Mutating a minibinder against ketol-acid reductoisomerase

The target is the N-terminal Rossmann domain of ketol-acid reductoisomerase (NADP(+)), or KARI, from Thermotoga neapolitana.

Target sequence: MAVIYYDKDANLDLIKDKKIAIIGFGSQGHAHALNLKDSGLNVIVGLREGSKSWKKAEEQGLTVKTIEEAAKEADIIMILIPDEHQPEVYKKYIEKHLTEGKMLMFAHGFNVHYHQIIPPKNVDVTMIAPKSPGHIVRREYVEGRGVPALVAVYQDYTGKAKEIALAYAKGIGVTRAGVIET

Starting binder sequence: DEDMFEKIEAFFKLMMKSIRYVYDDYENKDDKDEKDEKKFIEDLLARIGGFLSFVKDMIIFHNQ

Structure prediction before any mutation:
């Protein structure tokens, strides 16, 4: 029988005092950042200086910093830039700031599965993958619903990786619809 | 594998529930126009695409 997590299975309090970096402000990045903010969580959007998205994110009330600054400050780092750019951005700006007990998160398993990104052993590594386009992830949240998602734990250093990933999933609203563990 | 098949079946049920919401939202709307129909079709196709993406992920992760 498949394990499915809902709102009752997730505890938002686990991340209420954590800083969450959303790296990228495309379709998924926009949805994650705004949903987490609306859930009362501490969100930093990490972008390149000069990004067209910088001003757009600030106009929506979001705190924006460079990718490196966001990675340095955050406890949880969600990478939402295109898969083909993730290894370079990770190596240049994120890897050096993955200190003990932080969490690295993905919305797709490609780079971790194919070892294009190999994180340090002293961090949690998880995936929360909503199975809808970002504008639907945002719209469903605003309307009081959610979209189904996957959760995966690639590396559990703290012993709480799944609980923290599910708290994040609740913060973006996908536990309203169901999160399947892979 | 039986575990993978059970996960695919479970996700299919979740997606069918989501599709039901899309259908009911469209069906209950008064004075539907071409814009409403286009939105309904796009929302439906997005959910079908999400299911296919899930099946792909399950096959990749299970063969690891």

All structures and binding effects described here are computed predictions, not measurements.

Mutant 1. K7N shortens a lysine in the binder's first helix that only grazes target A2, I180, E181 and T182. Compared with the starting design, the mutant ranks about equally for predicted binding. N7 also grazes the target, and binder A46 gains contact with target I136. The positive charge seems dispensable, and the starting sequence remains the working design.

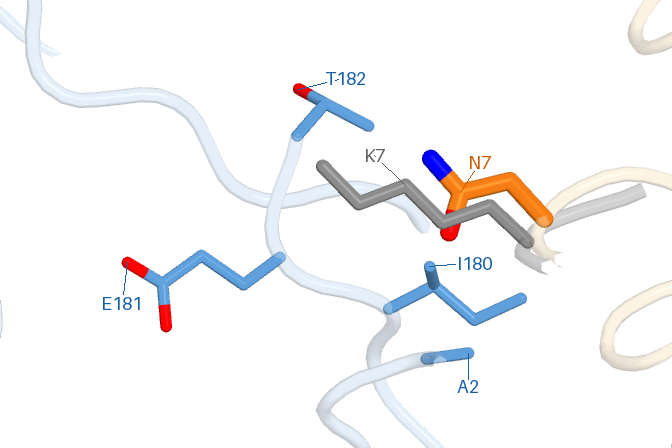
K7N beside target A2, I180, E181 and T182, with the old side chain gray, the new one orange and target residues blue. The close-ups each come from a single predicted structure, whose polar contacts are dashed; the text counts only contacts that most of the models share.

Mutant 2. A10F enlarges an alanine that brushes target A2, I4 and I180, while L14K replaces a leucine packed against target I4, P148, G178 and I180. Together they lower predicted affinity and are dropped. No reliable bound arrangement emerges. A charge on this nonpolar patch is a plausible cause, but so is crowding by the phenylalanine.

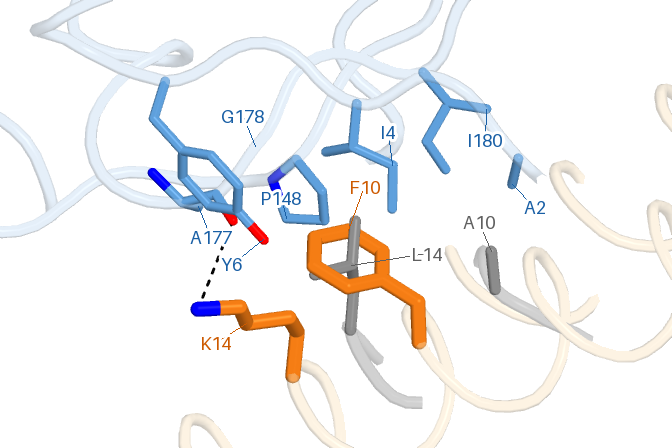
L14K and A10F with nearby target residues, including I4, P148, G178 and I180.

Mutant 3. K7R changes the loosely engaged lysine, and F54M replaces a second-helix ring resting on target L150 and I180. After both, the binder is expected to roughly match the working design, which stays. R7 packs against target I180 and T182 and hydrogen-bonds to the E181 backbone, while M54 keeps only L150. A gain and a loss may cancel.

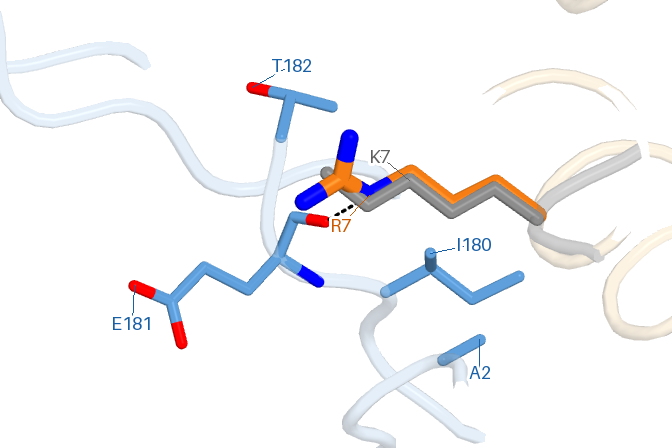
K7R with target A2, I180, E181 and T182.

Mutant 4. D3E lengthens an acidic first-helix residue that has no lasting target contact. It would seem to leave predicted affinity about where it was, and is not kept. E3 finds no partner either, as suits a conservative change outside the interface.

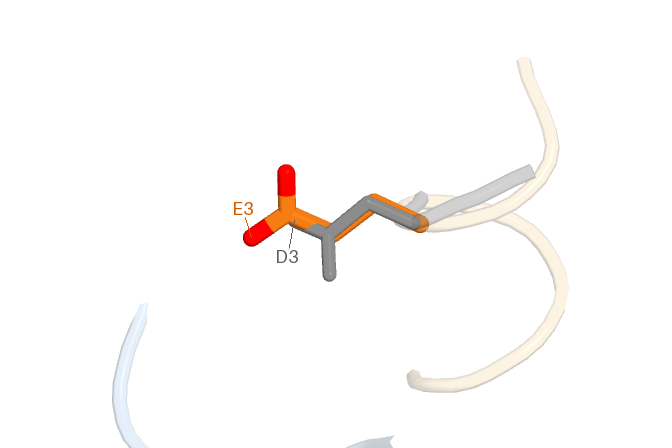
D3E, with no target residue close enough to draw.

Mutant 5. E6R reverses the charge of a residue hydrogen-bonded to the backbone of target M1, and Q64E alters the binder's last residue, which packs against and hydrogen-bonds to target H113. The modelled complex is about equally stable, and neither mutation is retained. Both bonds disappear, while binder Y21 gains one to target R145. The lost bonds may be minor, or the new one may compensate.

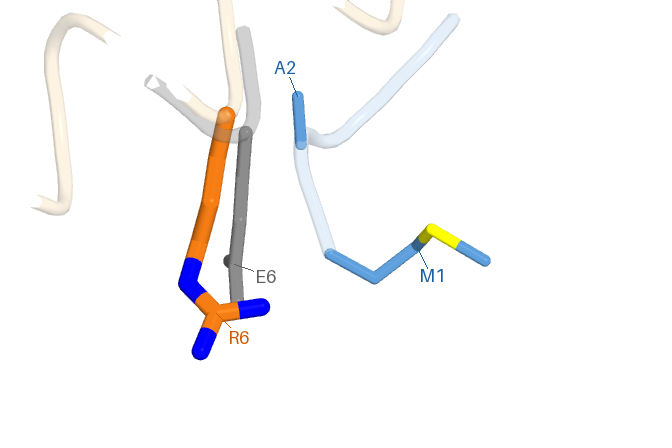
E6R with target M1 and A2.

Mutant 6. F11M replaces a first-helix ring lying against target K131, P148 and I180. The predicted verdict for binding is improvement, and this becomes the working design. M11 keeps P148 and I180 but releases K131, and binder Q64 gains a hydrogen bond to target Y114. Flexible, nonpolar methionine probably fits this patch more comfortably than a rigid ring.

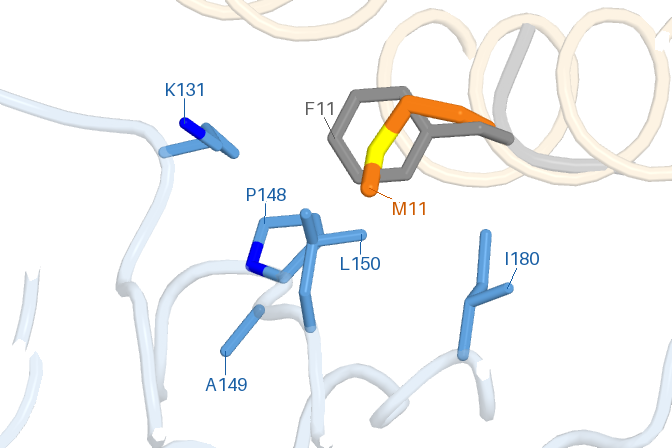
F11M with target K131, P148, A149, L150 and I180.

Mutant 7. M11R replaces the methionine on target P148 and I180, and K39Q neutralizes a second-helix lysine lying against the similarly charged target R139. Against the working design, the pair ranks far lower for predicted binding and is discarded. The binder cannot be placed with confidence. Removing repulsion should help, so suspicion falls on arginine's charge in a nonpolar site, though neither mutation is tested alone.

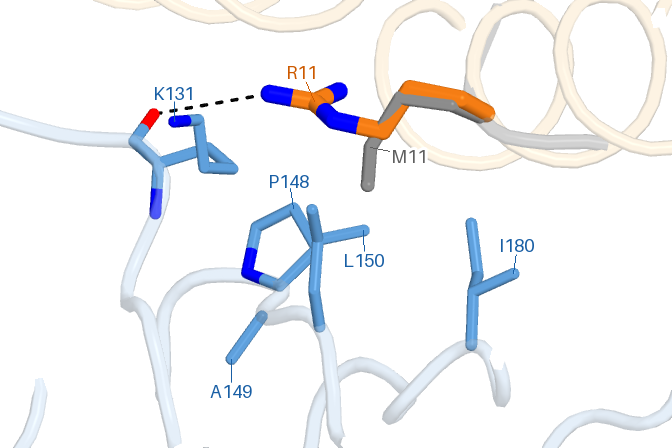
M11R with target K131, P148, A149, L150 and I180.

Mutant 8. L14G removes the side chain that now covers target P148, G178 and I180. This sharply lowers predicted affinity, so leucine stays. Again no dependable complex emerges. Glycine offers no side-chain packing and tends to destabilize helices, and both effects may contribute.

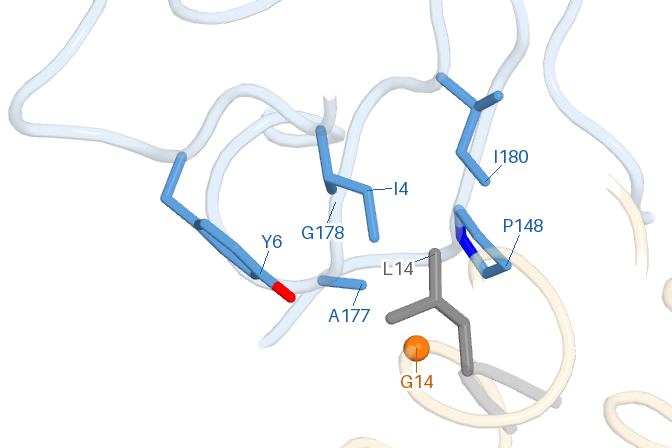
L14G with target I4, Y6, P148, A177, G178 and I180.

Mutant 9. K7N returns alongside H62Y in the second helix. In the working design, K7 rests on target I180, while H62 has no persistent partner. The binder shows a predicted gain in affinity, and both mutations are carried forward. N7 still meets I180, and Y62 stays unengaged. Binder F54 gains contact with target I180, F61 loses target H113, and Q64 loses its bond to target Y114. These shifts do not clearly explain the gain. K7N alone was neutral in a different background, so neither mutation can take sole credit.

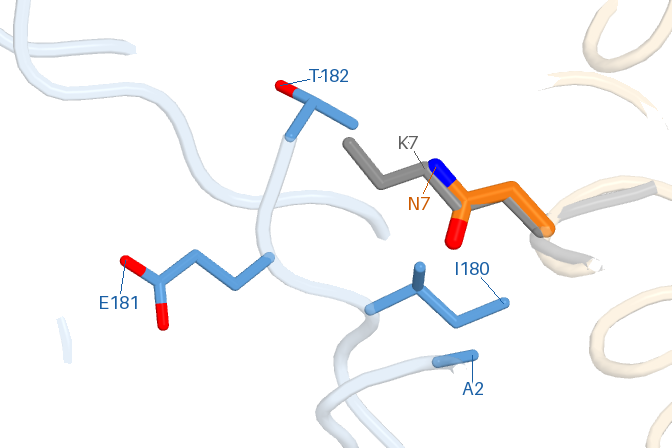
K7N with target A2, I180, E181 and T182.

Mutant 10. E6I replaces the glutamate bonded to the backbone of target M1. D57G removes a second-helix aspartate that forms a salt bridge with target K131 and touches L150. The pair appears to leave predicted affinity far lower and is dropped. I6 packs against target M1 and A2, but G57 makes no lasting contact. Binder Y21, S53 and F54 also lose links to target R145, K131 and I180, respectively. Disrupted bonding around K131 and a glycine-loosened helix are likely causes, though E6I may contribute.

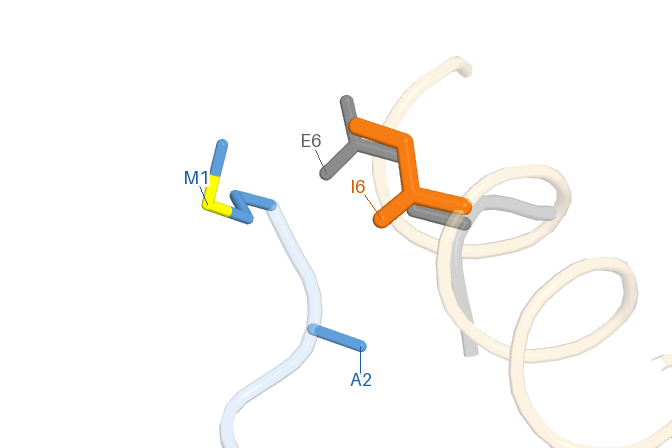
E6I with target M1 and A2.

Mutant 11. E42N neutralizes a second-helix glutamate that just brushes target I136. Following the change, the computed complex is about as stable, and the working design stands. N42 has no steady partner, while binder I60 picks up target Y114. Position 42 seems peripheral.

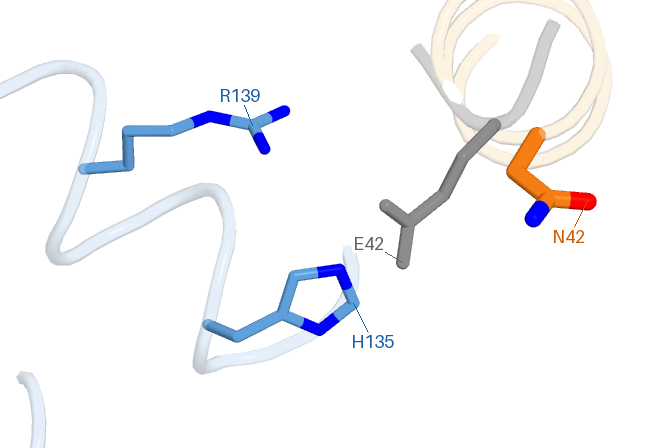
E42N with target H135 and R139.

Mutant 12. S18Q lengthens a first-helix serine that makes no consistent target contact. If it is introduced, binding is predicted to improve, so it joins the working design. Q18 hydrogen-bonds to the backbone of target G146 and packs against P148, and binder R47 gains contact with target I136. Glutamine probably spans a gap that serine cannot, extending the interface beside the nonpolar patch.

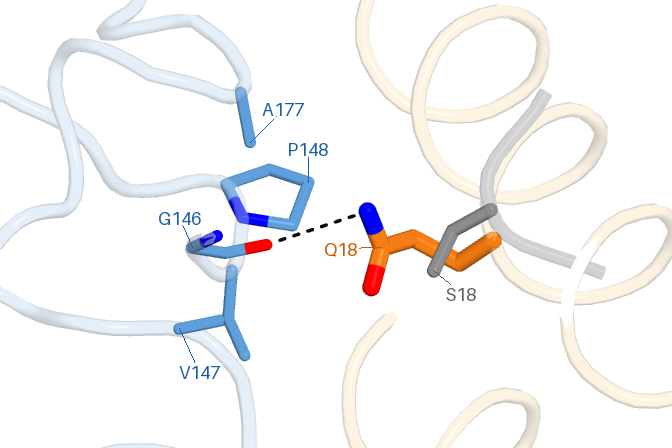
S18Q with target G146, V147, P148 and A177.

Mutant 13. S53D puts a charge on a second-helix position hydrogen-bonded to target K131. Beside the working design, it ranks about the same for predicted binding and is not adopted. D53 forms a salt bridge with K131, while binder R47 loses target I136. Binder D57 already pairs with that lysine, so a second acid may add little.

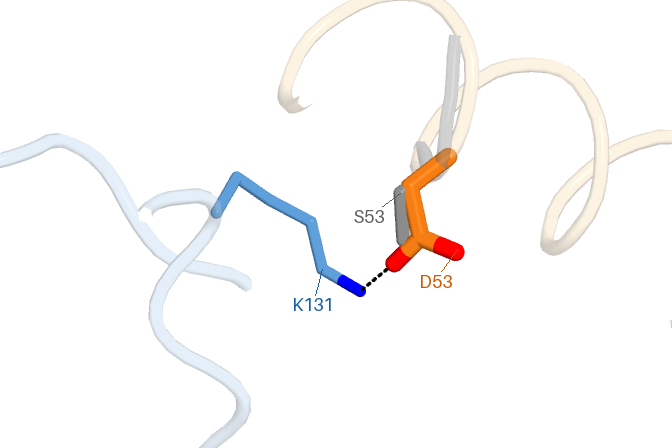
S53D with target K131.

Mutant 14. In the second helix, G50W adds a large ring where glycine barely reaches target K131, and F61H replaces a phenylalanine resting on target T182. They greatly reduce predicted affinity and are discarded. W50 contacts target S132, P133 and I136, while H61 disengages. Contacts shift elsewhere too: binder D25 gains a salt bridge to target R145, but N7, Y21 and D43 lose links to target I180, R139's neighbor on the surface R145, and R139 itself, respectively. Tryptophan may wedge the binder out of position, although losing F61 could also matter.

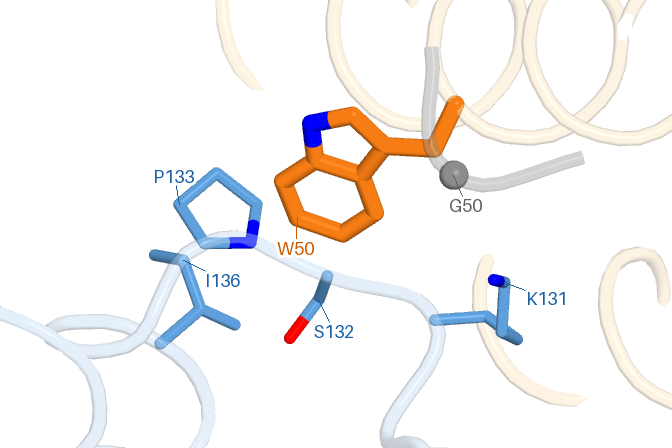
G50W with target K131, S132, P133 and I136.

Mutant 15. Y21E replaces a first-helix tyrosine that lies against target R145 and hydrogen-bonds to it. Afterward, expected affinity is roughly on par with the working design, which is kept. E21 makes no steady contact despite its complementary charge. Binder F54 gains target T182, and R47 loses target I136. The tyrosine's contacts appear dispensable.

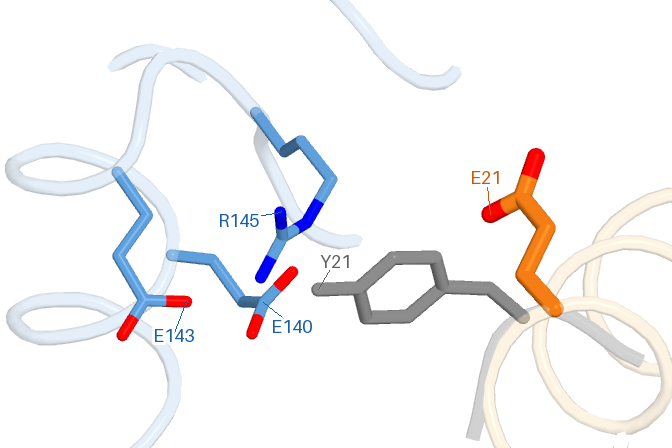
Y21E with target E140, E143 and R145.

Mutant 16. M58L exchanges a second-helix methionine packed against target T182 for another nonpolar residue. It leaves predicted affinity much lower, so methionine stays. L58 scarcely reaches T182. The shorter, branched side chain may fit poorly, though this small contact change hardly explains so large a loss.

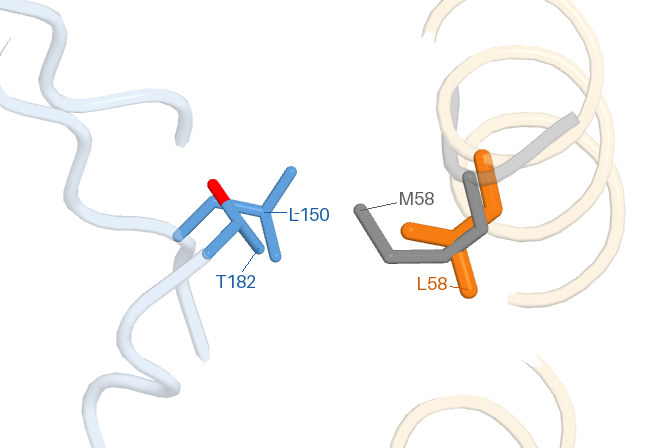
M58L with target L150 and T182.

Mutant 17. I60L moves the branch point of a second-helix side chain resting on target H113. The modelled complex is about equally stable, and the mutation is not kept. L60 only skims target H113 and Y114, suggesting that close packing here matters little.

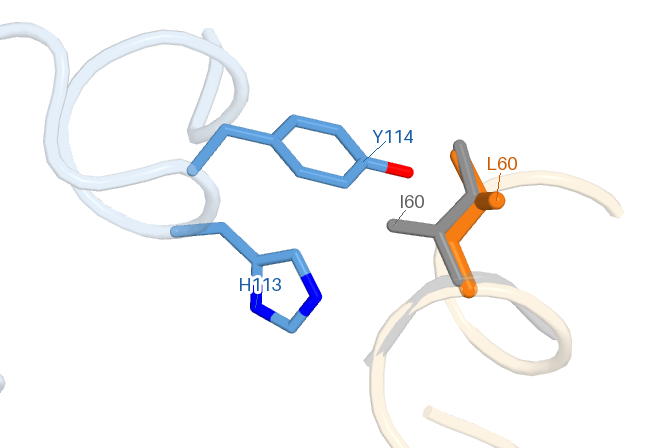
I60L with target H113 and Y114.

The best design overall is mutant 12, which carries K7N, F11M, S18Q and H62Y. It ranks far above the start for predicted binding, and its interface is modelled with confidence.

Final binder sequence: DEDMFENIEAMFKLMMKQIRYVYDDYENKDDKDEKDEKKFIEDLLARIGGFLSFVKDMIIFYNQ

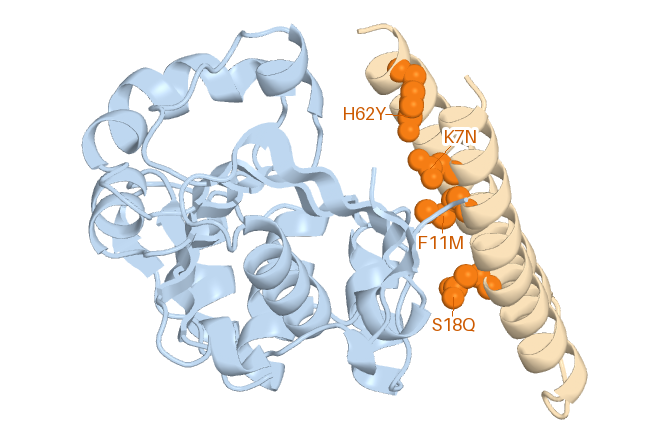
The final complex, with the target pale blue, the binder pale orange and side chains that differ from the start as orange spheres.

The predictions favor a binder that covers target P148 and I180 with nonpolar side chains from its first helix: methionine at 11 and leucine at 14. Beside them, glutamine at 18 reaches the backbone of target G146. On the second helix, they favor methionine over leucine at 58, against target T182. Paired mutations suggest, less firmly, keeping aspartate at 57 for target K131, glycine at 50 and phenylalanine at 61. Binder N7 and Y62 are favored together, for unclear reasons.

Binder positions 3, 21, 42, 53 and 60 tolerate the substitutions tried without predicted benefit. The changes to avoid are stripping the side chain from 14 or putting leucine at 58, and probably also placing positive charge at 11 or 14, removing the acid at 57, or adding bulk at 50.